Computed mutants of a 68-residue minibinder against a DUF3630 domain-containing protein

The target is a DUF3630 domain-containing protein from an Oceanospirillaceae bacterium, possibly one domain of the full protein. Structures here are computed models, and whether each change helps, hurts or preserves binding is likewise a computational judgement, not a measurement. Whether any of these designs binds in reality is unknown.

Target sequence: MSHFLSTSVMSQPDIEIYVKGPTAEQIQEWLVSRFDSLTVTSQGKQRCHFLASWQGMEFEVIVLLRVQDGFTSIWFNHSQLPWSDDKSCAQQALLEIESAALQIRCVASGWQEGDAPDQWLHLDKDGEQLISWPQ

Starting design: MKKVTLFATEGIDLIRIEIEVEDEGGDGRGYPFNLPKEEAEAILSRARELGSTENEVAEAALDLLLNR

Computed backbone of the complex, before any changes:
Amino acid sequence: MSHFLSTSVMSQPDIEIYVKGPTAEQIQEWLVSRFDSLTVTSQGKQRCHFLASWQGMEFEVIVLLRVQDGFTSIWFNHSQLPWSDDKSCAQQALLEIESAALQIRCVASGWQEGDAPDQWLHLDKDGEQLISWPQ
Amino acid sequence: MKKVTLFATEGIDLIRIEIEVEDEGGDGRGYPFNLPKEEAEAILSRARELGSTENEVAEAALDLLLNR
């Protein structure tokens, strides 16, 4: 019998994290390590679009450099990857991306009462912190 | 004149827009936006009304997105 998520469980249509420290090449190496395949589909000076496959599913991954404060965005056009939410993805990236002084940010979940619209989760070697990161 | 390019990708419940602004050195800034489909389509339609070239359309879209 199928199990349906309740209205209290948020379903994310995508996954997005922001990383500071790694080069575009180091990010691509990480993406290659995480998925069954990864193919560049288009590329510009600041952006790279990939088609990834994972467990029989295909989806875009988009890397966009220098979006704010030296951070690069990594966007995944799929919900229910190996990660259920942005935080899980960010935690995996923190462990696996090889980069000096790696910093990762993702939007803080809205499940906490009173969350501010600018509230983000910041992750680095010292742990996880809620921060204000105005866009 | 700076070079501004726009890409749009359809997601599950949203449209992802990336705008690249290149400076003279080839370094520049990227602007990512995730928007409900109807909102993104309205902004893109308006931007195409405002710009005569693809570069002008991308610039107009960025201005609309930053000021919405």

In its model, the starting design lays three strands against the target, with its helix away from the contacts. On strand 1, F7 packs against target R47 and H49, T9 sits against target E60, I62 and W75, and the backbone of E10 hydrogen-bonds to target N77. I12 and L14 rest on target P13. Strand 2 is rich in charge: R16 pairs with target E16, hydrogen-bonds to S73 and packs on W75; E20 forms a salt bridge with target R47; E22 forms one with target K45. Between them, E18 packs on target I62 and L64. On strand 3, the backbones of G28 and G30 hydrogen-bond to target R66, R29 bonds with the target's Q46 and V67, P32 covers L64 and V67, and N34 hydrogen-bonds to E16. This design is the first running best.

The first mutant carries E to H at position 10, G to Q at position 11 and G to M at position 30. It underperforms the running best in silico by a wide margin, so the starting design stays. Before the change, the backbones of E10 and G30 bond to target N77 and R66, while G11 only grazes N77. The mutant has no reliable modelled placement, so its new contacts cannot be read. One possible reason is the bulk that methionine adds where glycine has no side chain, but the three mutations are not separated.

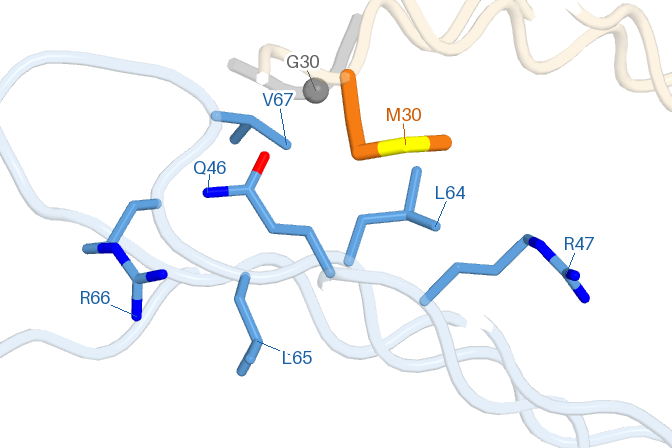
Close-up of G to M at position 30, with the old side chain gray, the new one orange and target residues blue, including L64, R66 and V67. These views use one predicted model apiece and draw its polar contacts as dashes; the text goes by what most predictions agree on, which may be fewer bonds.

The next mutant combines Y to R at position 31, P to E at position 32 and N to S at position 34. It is predicted to be strongly damaging, and the running best is unchanged. Position 31 touches target L64 lightly before and after. P32 packs on target L64 and V67; E32 instead meets Y18 and V67, hydrogen-bonds to Y18 and lies close to target E16. S34 loses the bond that N34 makes to E16, and the backbone bonds from G28 and G30 to R66 vanish too. Repulsion between E32 and target E16, both negative, probably contributes.

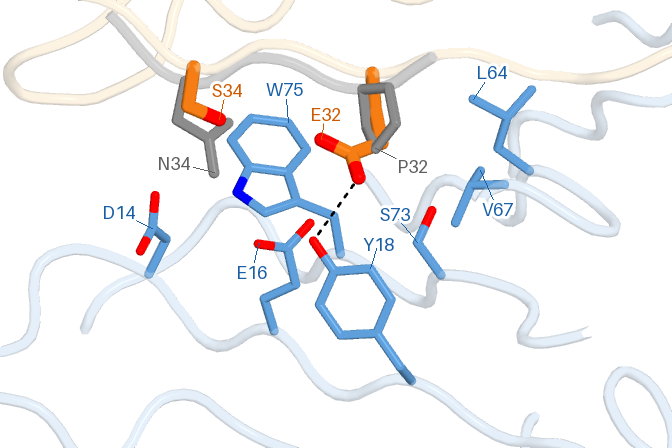
Close-up of P to E at position 32 and N to S at position 34, with target residues including E16, Y18, L64 and V67.

Two neighbors on strand 2 change in the following mutant: E to D at position 18 and E to Q at position 20. The pair is predicted to be helpful, and the mutant becomes the running best. The salt bridge to target R47 moves from position 20 to position 18, where D18 also packs on R47 and L64. Q20 keeps packing on target Q46 but gives up its other bonds. The likely benefit is that one acid still answers R47 while position 20 sheds its charge, though the contacts alone do not settle which mutation matters more.

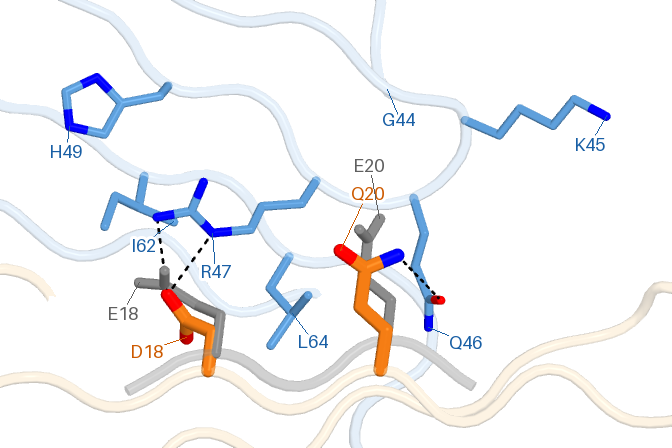
Close-up of E to D at position 18 and E to Q at position 20, with target residues including K45, Q46, R47 and L64.

On that background, a mutant takes E to L at position 10, L to I at position 14 and G to I at position 28. It outperforms its parent in silico and replaces it as the running best. L10 keeps the bond to target N77, which comes from the backbone and so survives the new side chain. I14 moves its packing from target P13 to W75. I28 gives up the glycine's backbone bonds to Q46 and R66 but packs on K45 and Q46. Added hydrophobic contact may explain the gain; the share of each mutation is unknown.

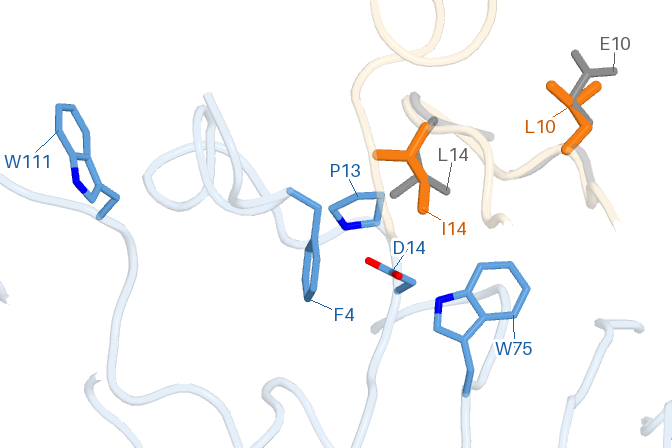
Close-up of E to L at position 10 and L to I at position 14, with target residues including P13, D14 and W75.

Another mutant has K to T at position 3, D to E at position 18 and G to N at position 25. It is predicted to be harmless, scarcely different from the running best, which is kept. Positions 3 and 25 make no steady target contact in either form. E18 holds the salt bridge to target R47 and packs on I62 as well as L64, while I14 loses its packing on W75. Preserved negative charge at position 18 plausibly accounts for the tolerance.

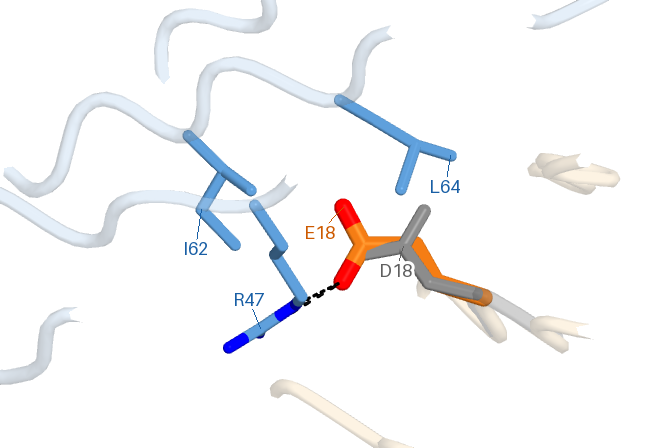
Close-up of D to E at position 18, with target residues R47, I62 and L64.

Strand 3 is the site of the next mutant, with D to N at position 27 and P to D at position 36. It is predicted to be severely harmful and is not carried forward. D27 forms a salt bridge with target R66; the neutral N27 has no steady contact. Position 36 touches nothing on the target in either form. Losing the charge pair with R66 is a reasonable explanation, although P to D at position 36 could also matter in ways the contacts do not show.

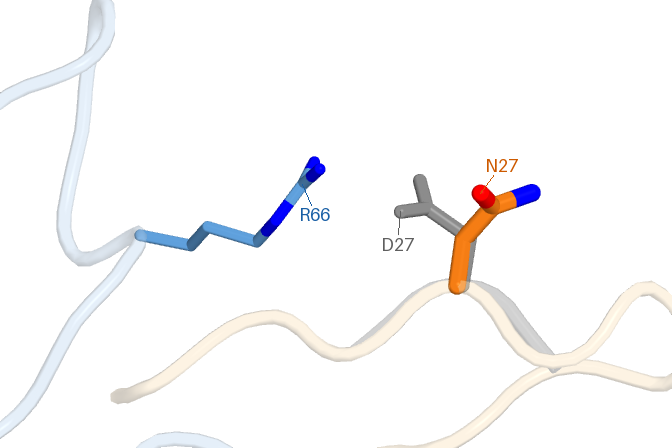
Close-up of D to N at position 27, with target residue R66.

In a further mutant, D to V at position 18 joins G to L at position 30. It falls far below the running best in silico, which therefore stands. V18 still packs on target L64 but cannot pair with R47. L30 packs on target Q46, L64 and V67, yet the backbone bond from G30 to R66 is gone. The extra greasy contact apparently does not repay the lost polar ones.

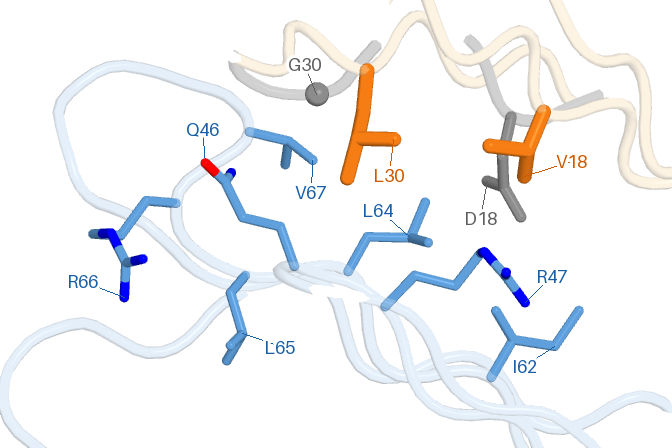
Close-up of D to V at position 18 and G to L at position 30, with target residues including R47, L64, R66 and V67.

A smaller change at the same glycine, G to A at position 30, comes with E to Y at position 39. This mutant is predicted to be highly damaging, and the running best remains in place. The bond between the G30 backbone and target R66 disappears, and A30 merely grazes V67. Position 39, on the helix, makes no steady target contact before or after. The lost backbone bond is the clearest candidate, since even one methyl group accompanies it.

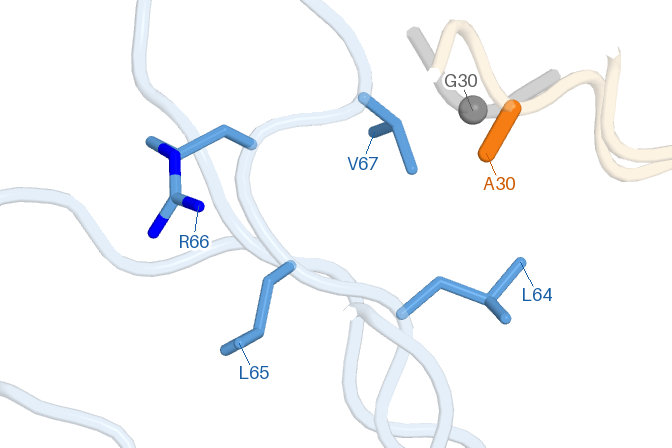
Close-up of G to A at position 30, with target residues L64, L65, R66 and V67.

The next mutant pairs F to V at position 7 with E to D at position 22. It is predicted to be markedly harmful, so the running best does not change. F7 packs on target R47 and E22 forms a salt bridge with K45. No dependable placement is modelled for the mutant. Valine is smaller than phenylalanine and lacks its ring, which may weaken the cover over R47; the effect of the shorter acid at 22 cannot be told apart.

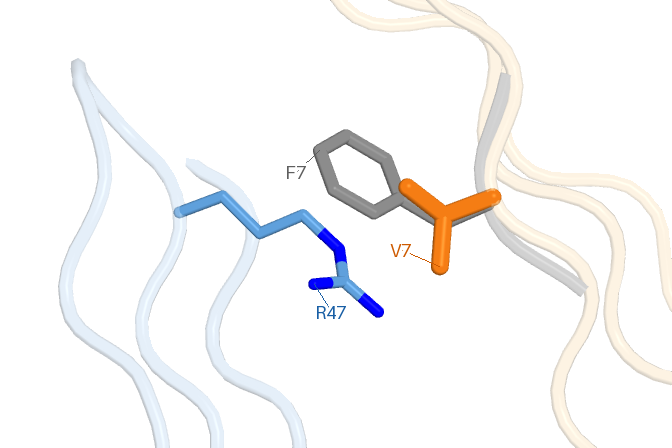
Close-up of F to V at position 7, with the mutant laid onto the earlier design's pose and target residue R47 shown.

Next come D to Y at position 13 and R to E at position 16. The mutant underperforms heavily in silico and is dropped. D13 only brushes target P13, whereas R16 pairs with target E16, hydrogen-bonds to S73 and packs on W75. The mutant's own pose is not trustworthy. Reversing the charge at position 16 would set acid against acid, a probable cause of trouble.

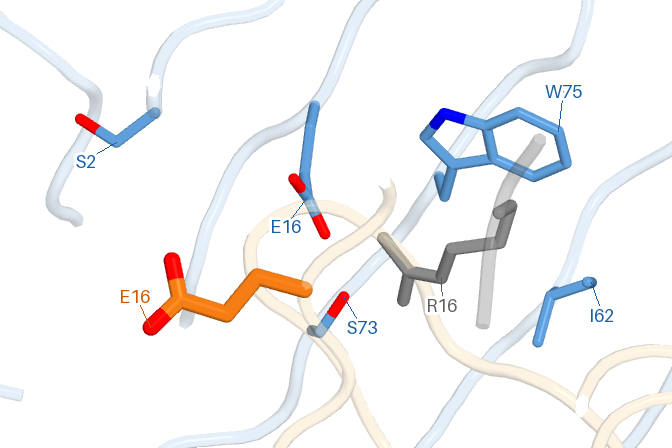
Close-up of R to E at position 16, with the mutant laid onto the earlier design's pose and target residues including E16, S73 and W75.

One mutant gathers F to Y at position 7, D to L at position 18 and E to W at position 39. It is predicted to be greatly damaging, leaving the running best as it is. F7 packs on target R47, D18 pairs with that same residue, and E39 has no steady contact. The mutant lacks a confident model. L18 cannot supply the negative charge that R47 meets in the running best, which may be part of the cause; the role of Y7 is unresolved.

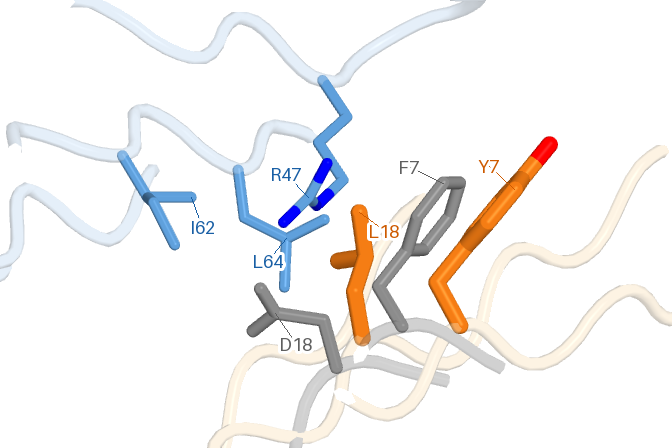
Close-up of F to Y at position 7 and D to L at position 18, with the mutant laid onto the earlier design's pose and target residues R47, I62 and L64 shown.

Three strands are altered by L to M at position 10, Q to Y at position 20 and R to K at position 29. The mutant is predicted to be far less favorable than the running best and is set aside. Its whole pose shifts. The backbone bond to target N77 is lost, and Y20 trades Q20's contacts with K45 and R47 for Y18, S73 and V67, keeping L64. K29 retains the bond to target Q68 but not the packing on V67. The larger, aromatic Y20 may help drive the shift.

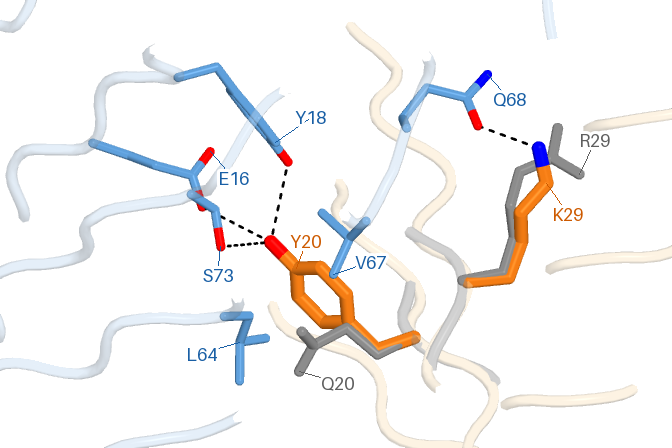
Close-up of Q to Y at position 20 and R to K at position 29, with the old binder laid onto the new pose and target residues including Y18, L64, V67 and Q68.

The mutant with Q to E at position 20, R to K at position 29 and G to M at position 30 is also predicted to be strongly harmful, and the running best holds. E20 barely reaches target R47, K29 has no steady contact, and M30 packs on R47 and L64 while the backbone bond to R66 is lost. D18 also loses its salt bridge with R47. These lost polar contacts plausibly outweigh M30's packing.

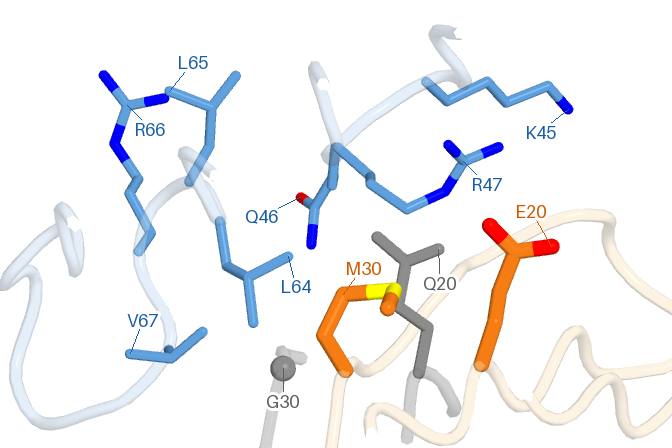
Close-up of Q to E at position 20 and G to M at position 30, with target residues including R47, L64 and R66.

Another combination is Q to F at position 20, E to W at position 22 and D to S at position 27. In silico it underperforms by a large margin, and nothing is carried forward. Q20 bonds to the target's K45 backbone, E22 pairs with K45 and D27 with R66. No reliable pose is available for the mutant. Removing two acids that face basic target residues is a likely problem, with F20 an additional uncertainty.

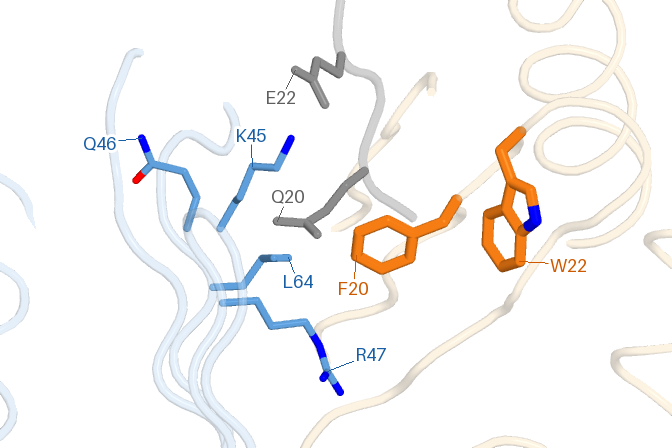
Close-up of Q to F at position 20 and E to W at position 22, with the mutant laid onto the earlier design's pose and target residues K45, Q46, R47 and L64 shown.

The following mutant has T to M at position 9 and I to F at position 12. It is predicted to be severely damaging, and the running best is retained. M9 keeps target I62 and W75 and adds E60, but F12 only skims P13 and N77, where I12 packs on P13. D18 loses its salt bridge to R47. The local contacts do not fully explain so large a drop.

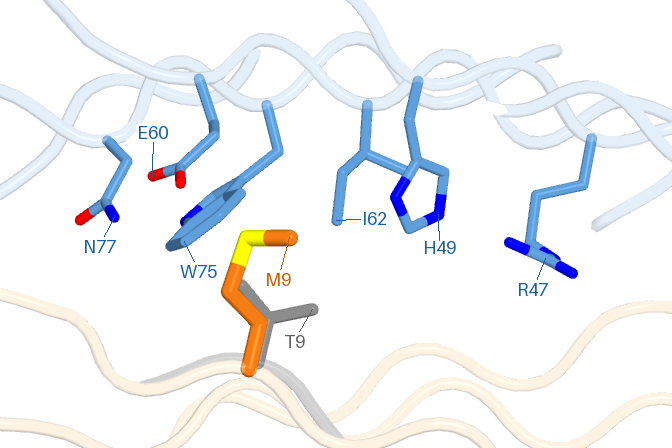
Close-up of T to M at position 9, with target residues including E60, I62 and W75.

The last mutant brings D to A at position 18, D to R at position 27 and Y to F at position 31. It is predicted to be profoundly harmful, and the running best is again kept. D18 pairs with target R47 and D27 with R66, while Y31 lightly touches L64. The mutant has no confident placement. R27 would bring positive charge toward positive R66, and A18 cannot pair with R47, so lost charge matching is the likely reason.

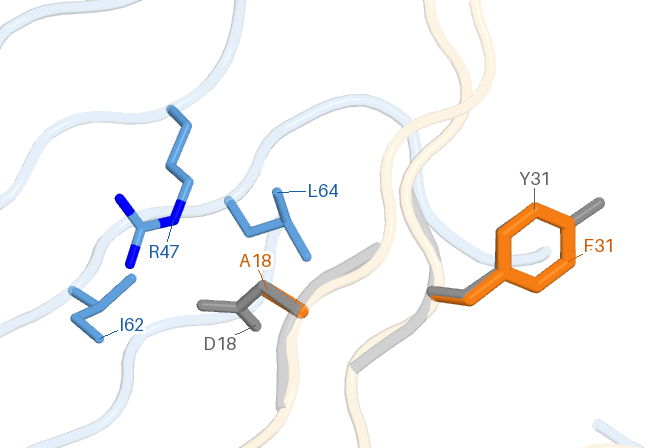
Close-up of D to A at position 18 and Y to F at position 31, with the mutant laid onto the earlier design's pose and target residues R47, I62 and L64 shown.

The overall best is therefore the design with L10, I14, D18, Q20 and I28, which is predicted to outperform the starting design.

Final design: MKKVTLFATLGIDIIRIDIQVEDEGGDIRGYPFNLPKEEAEAILSRARELGSTENEVAEAALDLLLNR

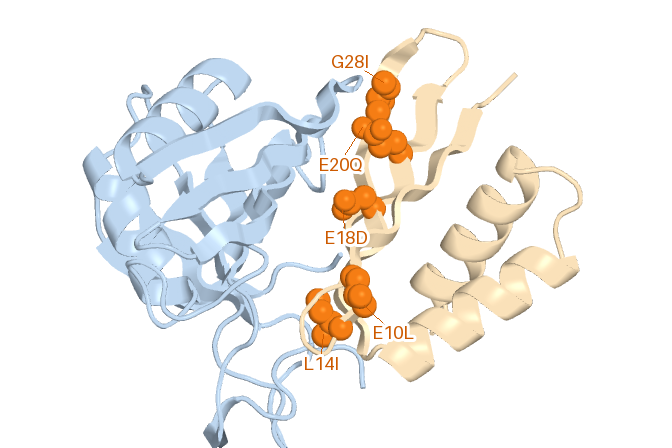
The whole final complex, with the target pale blue, the binder pale orange and the side chains that differ from the start shown as orange spheres.

Taken together, the predictions favor a binder that matches this target's charges. Position 18 is best supported: D and E both serve there opposite target R47, while V, L and A appear only in much weaker mutants, always with other mutations. Position 27 favors an acid facing R66, since N, S and R all accompany large losses. An acid at position 22 facing K45 and a base at position 16 facing E16 look sensible, though each was tested only in combination.

Position 30 favors glycine, whose backbone bonds to R66; A, L and M all coincide with large losses, even when the new side chain gains packing. Position 20 favors neutral, polar Q over E, Y or F, again with doubt because other residues changed too. Hydrophobic I14 and I28 suit the surfaces around W75 and around K45 and Q46, and L10 is compatible with the backbone bond to N77, but these three arrived together. F7 on R47, T9 on I62 and W75, I12 on P13, P32 on L64 and V67, R29 near V67 and Q68, and N34 on E16 are best kept until tested singly.

What the predictions advise against is acid near target E16, loss of the acids facing R47 and R66, and side chains added at position 30. More contact is not in itself a better interface.